Side-chain changes in a nanobody designed against UPF0235 protein AKJ40_00165

Target, UPF0235 protein AKJ40_00165 from candidate division MSBL1: MLKQEDNGVVVNLKVIPNSQKFEIKDVNPWRKKLRISVSSSPEDGKANQELLDGLETVLGSKVDIVSGVKSREKQIVVRDVPIDEVIEKLGLRDFISDF

Starting nanobody (VHH): QVQLQESGGGLVQAGDSLRLSCAASGRYFDVFIVGWFRQAPGKEREFVAGISNSGDSTHYADFVKGRFTISRDNVKNTVYLQMNSLKPEDTAVYYCAAVFSFVLKRSASEYIYWGQGTQVTVSS

Computed backbone of the complex, before any changes:
Amino acid sequence: MLKQEDNGVVVNLKVIPNSQKFEIKDVNPWRKKLRISVSSSPEDGKANQELLDGLETVLGSKVDIVSGVKSREKQIVVRDVPIDEVIEKLGLRDFISDF
Amino acid sequence: QVQLQESGGGLVQAGDSLRLSCAASGRYFDVFIVGWFRQAPGKEREFVAGISNSGDSTHYADFVKGRFTISRDNVKNTVYLQMNSLKPEDTAVYYCAAVFSFVLKRSASEYIYWGQGTQVTVSS
Repeated sequence: MLKQEDNGVVVNLKVIPNSQKFEIKDVNPWRKKLRISVSSSPEDGKANQELLDGLETVLGSKVDIVSGVKSREKQIVVRDVPIDEVIEKLGLRDFISDF
Repeated sequence: QVQLQESGGGLVQAGDSLRLSCAASGRYFDVFIVGWFRQAPGKEREFVAGISNSGDSTHYADFVKGRFTISRDNVKNTVYLQMNSLKPEDTAVYYCAAVFSFVLKRSASEYIYWGQGTQVTVSS
């Protein structure tokens, strides 16, 4: 689900567009993906922009999509932040200890 | 990034009420849980009250004993602390703090984003 790389922390996501609001829903422990809803439609990159804006607010760090630009299953990278800080800011500490 | 600004503090007499506000700048404030903390001179910062991101769950320190109510308005990006029946021992700087979490947190070290604080002074 999370992996430290040279240029940041890679996070695997499942994105749910056309929802009520931006929300970090939960983690699927079997699929090891963080589920995130966004209110925008997937058209014209609007869902991607909302996803990045919301994650940057939560993490306080720059976030980029590195794969799955046109897919609901994406990889993003969190720049310039160690993996332990990403885990804490995404509320994942309790889930990761269960695995 | 989220920036937090407390307001509503002041000088009041014992038995009075105050409502503190914690306003957030930026978008997506409704993803965060919010806690109120206070710090009296010479003491450590202590938990007062916490509220979930939706506002559906709340938690209070034991010393509150029903006198304070935390609430939030996610349209206005604001969290409130209604403080009734104030006592001189409630005198402190009050801080709001925010973090993303699936569960409410009581420790100051578990919160990441902090306001600058607002002074509450309760005279006898």

The site on the target comprised a strand (Ile24 to Asp26), a helical stretch from Glu50 to Leu59, and further helical residues including Glu85, Glu88, Lys89, Leu90 and Phe95. Loops contributed Lys21, Phe22, Gly60, Ser61 and Gly91. Residues were numbered sequentially along each chain, without an antibody numbering scheme.

All structures were predicted, and each change was judged by a computed score of the interface, with nothing measured. Each variant was made from and compared with the working design, the best up to that point.

Variant 1. Tyrosine was put in place of binder Arg27, a CDR1 residue that formed a salt bridge with target Asp53. Predicted binding was essentially unchanged, and the working design was kept. Tyr27 only grazed target Thr57, suggesting that the lost salt bridge had contributed little.

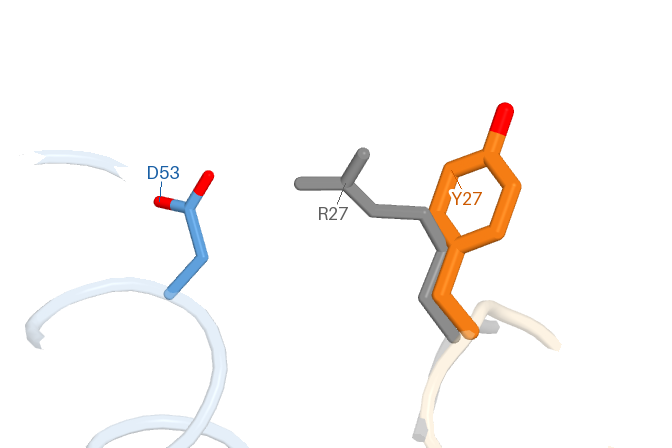
Tyrosine (orange) in place of binder Arg27 (gray), with target Asp53 in blue. Only one of the repeated predictions is pictured each time, with dashes for its possible hydrogen bonds; the text goes by what most predictions agree on, which may be fewer bonds.

Variant 2. Tryptophan was introduced in place of Phe100 in binder CDR3, where the phenyl ring lay against target Ile24, Val58 and Leu90. The change was predicted to impair binding severely and was discarded. The nanobody could no longer be placed reliably on the target, possibly because the larger indole did not fit this hydrophobic patch.

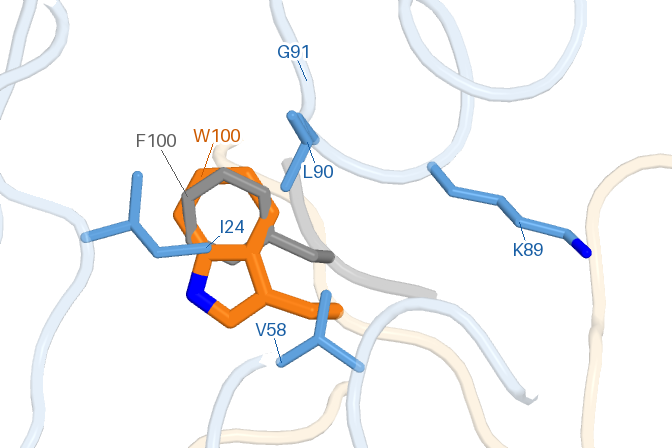
Tryptophan in place of binder Phe100, with target Ile24, Val58, Lys89, Leu90 and Gly91.

Variant 3. The binder received serine in place of Phe32, a CDR1 residue resting on target Thr57 and Val58. This variant was far inferior by the score, so Phe32 stayed. No dependable binding arrangement emerged. A small polar side chain probably could not cover the helix surface as the ring had.

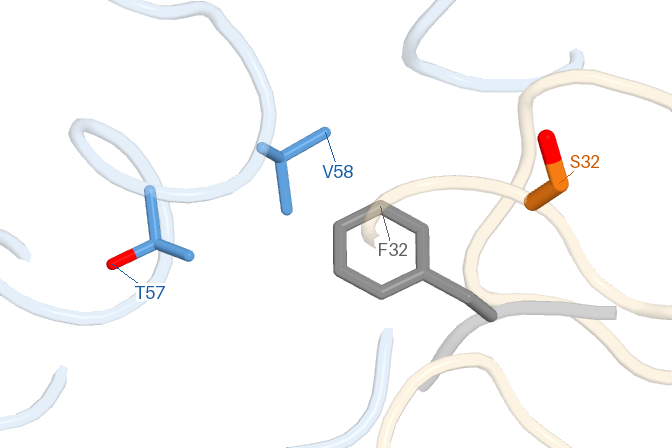
Serine in place of binder Phe32, with target Thr57 and Val58.

Variant 4. Glutamate in place of binder Arg27 reversed the charge of the residue paired with target Asp53. The variant was comparable to the working design by the score and was not adopted. Glu27 made only marginal contact with target Thr57, while binder Phe102 gained contact with target Lys25. Tolerance of positive, aromatic and negative side chains implied that position 27 was peripheral.

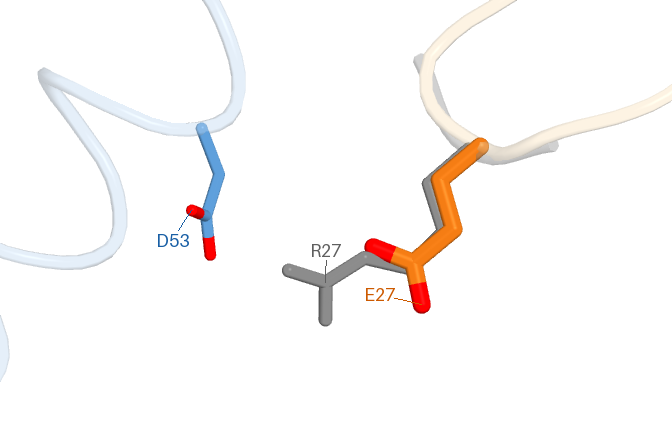
Glutamate in place of binder Arg27, with target Asp53.

Variant 5. Serine was put in place of binder Tyr28, whose ring extended from CDR1 to target Phe22, Asp53, Gly54 and Thr57. The change was predicted to destabilize the complex greatly and was rejected. The position of the nanobody became uncertain, consistent with the loss of a large side chain spanning the target loop and helix.

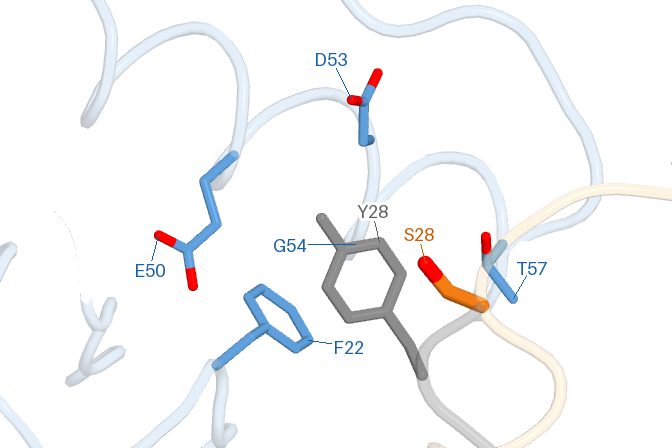
Serine in place of binder Tyr28, with target Phe22, Glu50, Asp53, Gly54 and Thr57.

Variant 6. Histidine was introduced in place of binder Tyr113, a CDR3 residue hydrogen-bonded to the backbone of target Val58. Predicted binding remained about the same, and tyrosine was retained. His113 had no persistent contact with the target, so the hydrogen bond appeared dispensable in this working design.

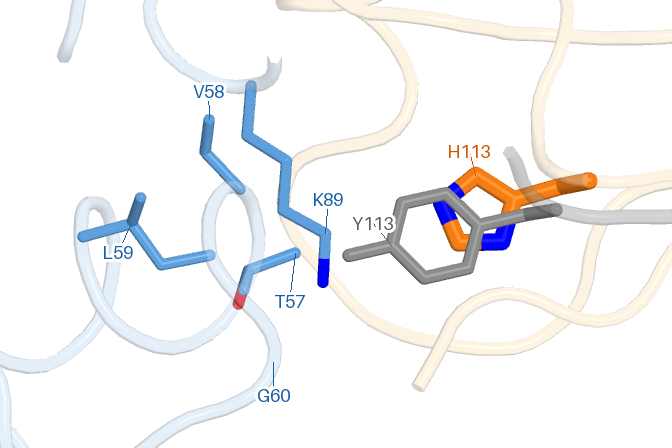
Histidine in place of binder Tyr113, with target Thr57 to Gly60 and Lys89.

Variant 7. The binder received phenylalanine in place of Ile112, a CDR3 residue lying against target Lys89. The change was predicted to improve binding, and this variant became the working design. Phe112 touched the same lysine, so no new partner explained the gain. A flat ring may have covered the aliphatic part of that side chain better than branched isoleucine did.

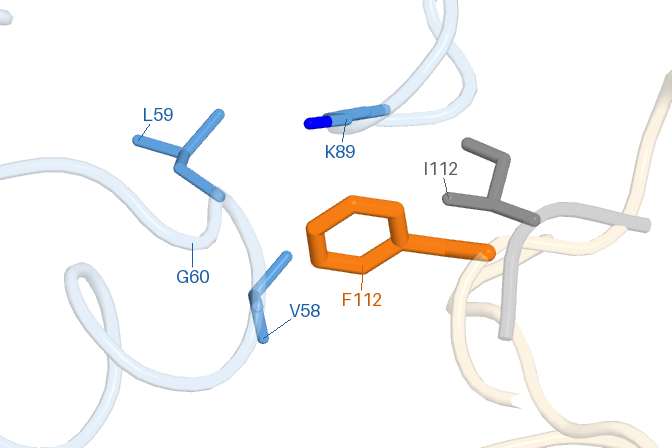
Phenylalanine in place of binder Ile112, with target Val58, Leu59, Gly60 and Lys89.

Variant 8. Tyrosine in place of binder Phe100 added a hydroxyl to the ring that now contacted target Ile24, Val58, Leu90 and Gly91. By the score the variant was far inferior, and it was set aside. Tyr100 still met target Ile24, Val58 and Leu90 and formed a hydrogen bond to the Ile24 backbone, but no longer reached Gly91. Binder Phe102 lost target Asp26 and Gly91, whereas binder Tyr28 gained target Glu50 and binder Ser101 hydrogen-bonded to target Asp94. Accommodating the hydroxyl probably shifted CDR3 at a cost that the new bonds did not repay.

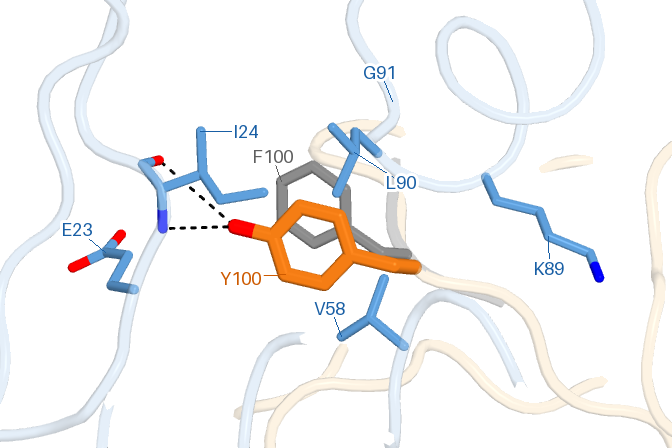
Tyrosine in place of binder Phe100, with target Glu23, Ile24, Val58 and Lys89 to Gly91.

Variant 9. Phenylalanine in place of binder Tyr28 removed the hydroxyl from the ring touching target Phe22, Asp53, Gly54 and Thr57. This change was predicted to stabilize the complex and was carried forward with Phe112. Phe28 kept those partners and added target Glu50, while binder Tyr113 settled against target Val58 and Gly60. The ring seemed to be the useful part of residue 28 and may have seated better without a polar tip.

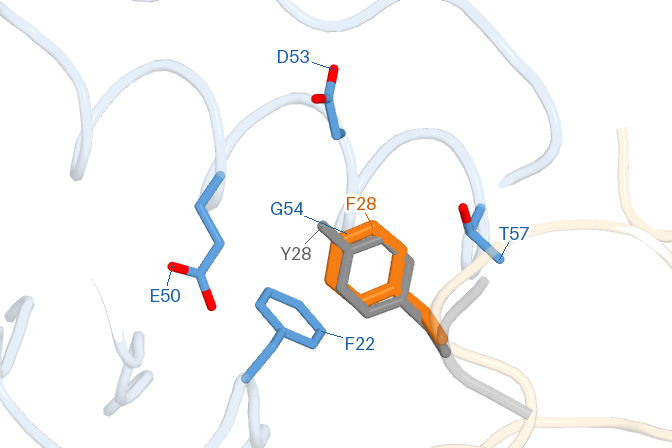
Phenylalanine in place of binder Tyr28, with target Phe22, Glu50, Asp53, Gly54 and Thr57.

Variant 10. Phenylalanine was put in place of binder Tyr113, which by now lay against target Val58 and Gly60 and hydrogen-bonded to the backbone of Val58, Leu59 and Gly60. The change was predicted to impair binding and was not kept. Phe113 preserved the packing but lacked the hydrogen bonds. Given the earlier tolerance of histidine, the hydroxyl may have become useful only once it engaged this backbone more fully.

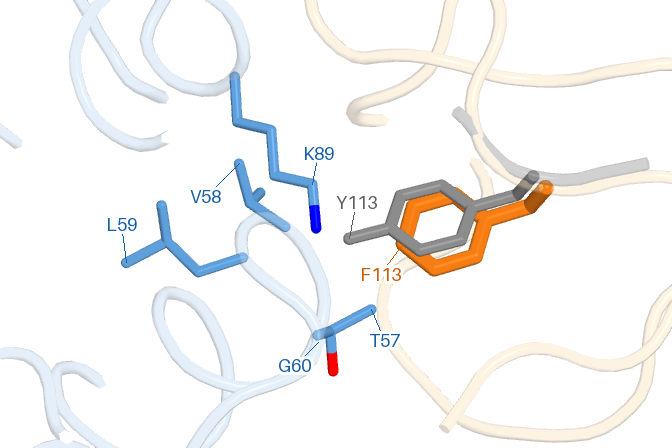
Phenylalanine in place of binder Tyr113, with target Thr57 to Gly60 and Lys89.

Variant 11. Isoleucine was introduced in place of binder Phe100, in the patch formed by target Ile24, Val58, Leu90 and Gly91. A large destabilization of the complex was predicted, and Phe100 remained. Ile100 reached the same residues, but binder Phe28, Val31 and Phe32 lost target Glu50, Val58 and Thr57, respectively. A hydrogen bond from the binder Asp30 backbone to target Lys21 and a salt bridge from binder Lys105 to target Asp94 did not compensate. Hydrophobicity alone appeared insufficient, and the shape of the phenyl ring may also have helped to position CDR1.

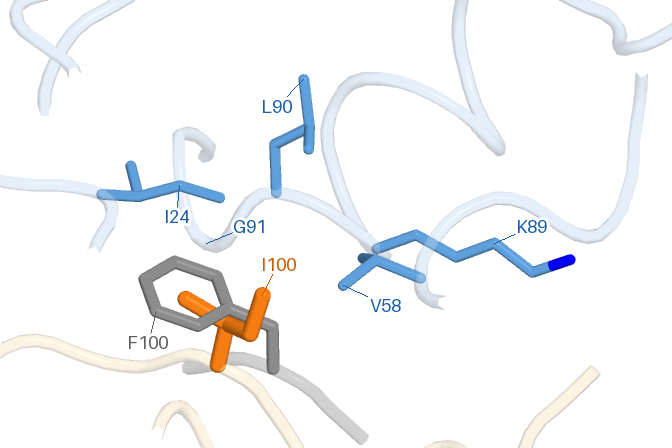
Isoleucine in place of binder Phe100, with target Ile24, Val58 and Lys89 to Gly91.

Variant 12. The binder received histidine in place of Phe112, which in the working design contacted target Glu85, Glu88 and Lys89. The variant was inferior by the score and was dropped. His112 retained only Lys89, and binder Val31 and Tyr113 lost their contacts with target Val58. Tyr113 gained a hydrogen bond to the target Thr57 backbone, and binder Arg27 regained its salt bridge with target Asp53. The smaller, more polar ring probably covered the helix less effectively.

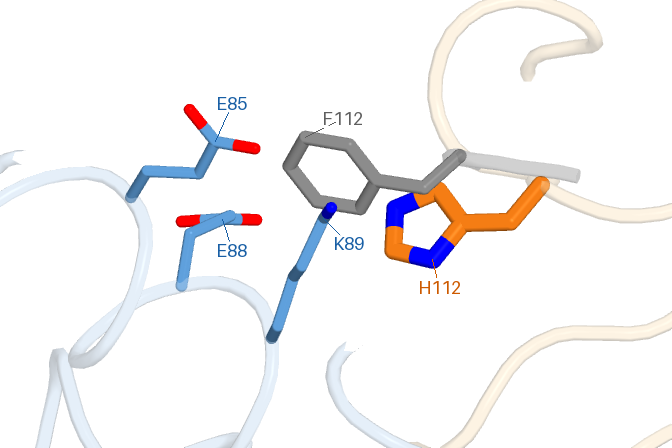
Histidine in place of binder Phe112, with target Glu85, Glu88 and Lys89.

Variant 13. Leucine was put in place of binder Phe28, which lay across target Phe22, Glu50, Asp53, Gly54 and Thr57. The change was predicted to impair binding greatly, so the working design stood. Leu28 reached only Phe22 and Gly54. Binder Val31 and Tyr113 ceased to pack against target Val58, and Tyr113 lost its hydrogen bond to target Gly60, although binder Arg27 again paired with target Asp53. Together with the serine result, this suggested a need for a broad aromatic face.

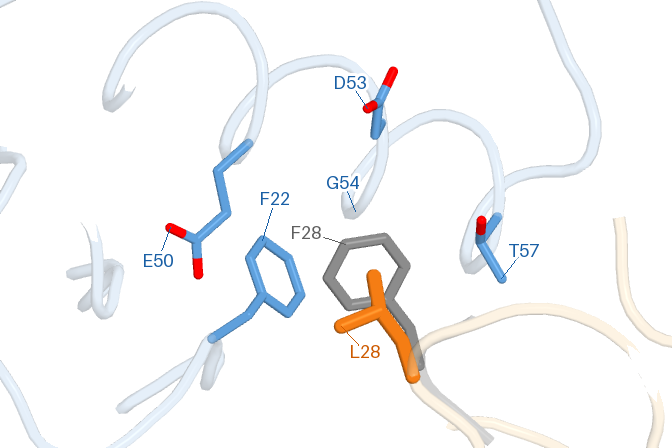
Leucine in place of binder Phe28, with target Phe22, Glu50, Asp53, Gly54 and Thr57.

Variant 14. Aspartate in place of binder Phe112 put a negative charge where the ring had met target Glu85, Glu88 and Lys89. The variant was far inferior by the score and was discarded. Asp112 formed a salt bridge with Lys89 but did not contact the glutamates. Binder Val31 lost target Val58, binder Phe100 lost target Gly91, and binder Tyr113 exchanged a backbone hydrogen bond with target Val58 for one with Thr57. Binder Lys105 also paired with target Asp94. Lost nonpolar coverage, perhaps with repulsion from the glutamates, likely outweighed the new salt bridges.

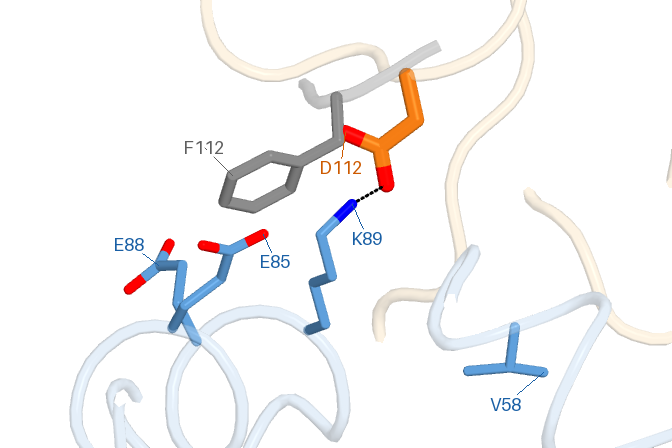
Aspartate in place of binder Phe112, with target Val58, Glu85, Glu88 and Lys89.

Variant 15. Serine was again put in place of binder Phe32, the ring on target Thr57 and Val58, this time with binder Phe28 and Phe112 present. The change was predicted to destabilize the complex severely and was rejected. As before, no reliable placement was found, suggesting that the gains elsewhere had not made this ring redundant.

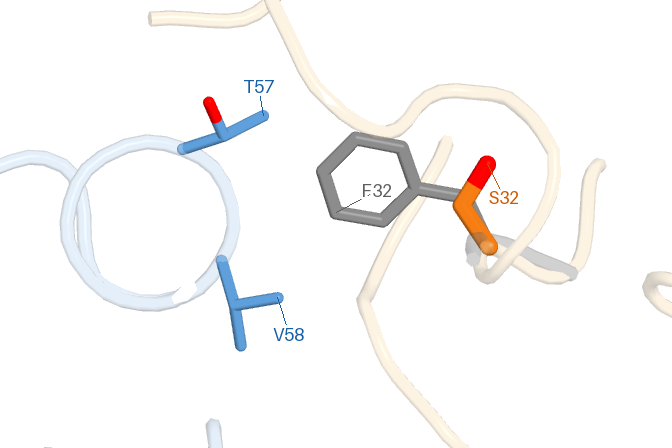
Serine in place of binder Phe32, with the variant laid onto the earlier design's pose beside target Thr57 and Val58.

Variant 16. Leucine was introduced in place of binder Phe102, a CDR3 residue touching target Ile24, Lys25, Asp26 and Gly91. The change was predicted to impair binding, and phenylalanine was kept. Leu102 contacted only target Phe95. Binder Val31 lost target Val58, and binder Tyr113 lost its packing against target Val58 and Gly60, while binder Lys105 gained a salt bridge with target Asp94. Leucine probably lacked the reach and flat surface to lie along the strand.

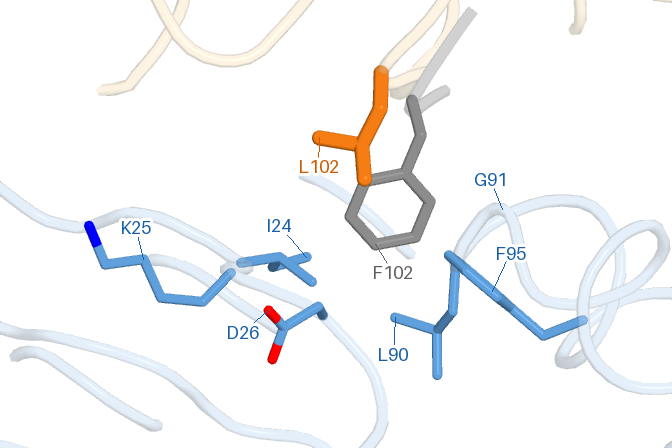
Leucine in place of binder Phe102, with target Ile24 to Asp26, Leu90, Gly91 and Phe95.

The best design carried phenylalanine in place of both Tyr28 and Ile112. It was far superior to the starting nanobody by the score, and its interface was predicted with confidence.

Final nanobody: QVQLQESGGGLVQAGDSLRLSCAASGRFFDVFIVGWFRQAPGKEREFVAGISNSGDSTHYADFVKGRFTISRDNVKNTVYLQMNSLKPEDTAVYYCAAVFSFVLKRSASEYFYWGQGTQVTVSS

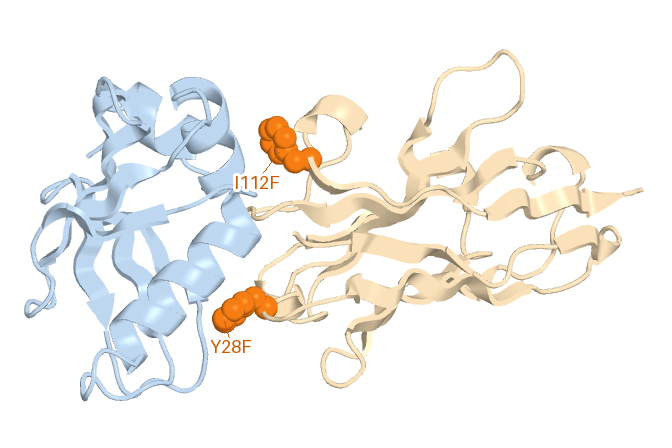
The whole final complex, with the target in pale blue, the binder in pale orange and the side chains that differ from the start as orange spheres.

Overall, the predictions favored an interface carried by aromatic rings from CDR1 and CDR3. In CDR1, binder Phe28 spanned target Phe22 and the helix from Glu50 to Thr57, and binder Phe32 covered target Thr57 and Val58. In CDR3, binder Phe100 occupied the patch around target Ile24, Val58 and Leu90, binder Phe102 followed the target strand, and binder Phe112 lay on target Glu85, Glu88 and Lys89. Phenylalanine was the best residue tried at each of these positions. A hydroxyl was favored at binder position 113 in the final setting, where tyrosine bonded to the target backbone from Val58 to Gly60, while binder position 27 tolerated either charge or a ring.

The predictions disfavored smaller side chains in place of these phenylalanines, even hydrophobic ones, as well as extra bulk at binder position 100, a ring hydroxyl at 28 or 100, and a polar or acidic residue at 112. They favored preserving close aromatic packing over trading it for new salt bridges or hydrogen bonds.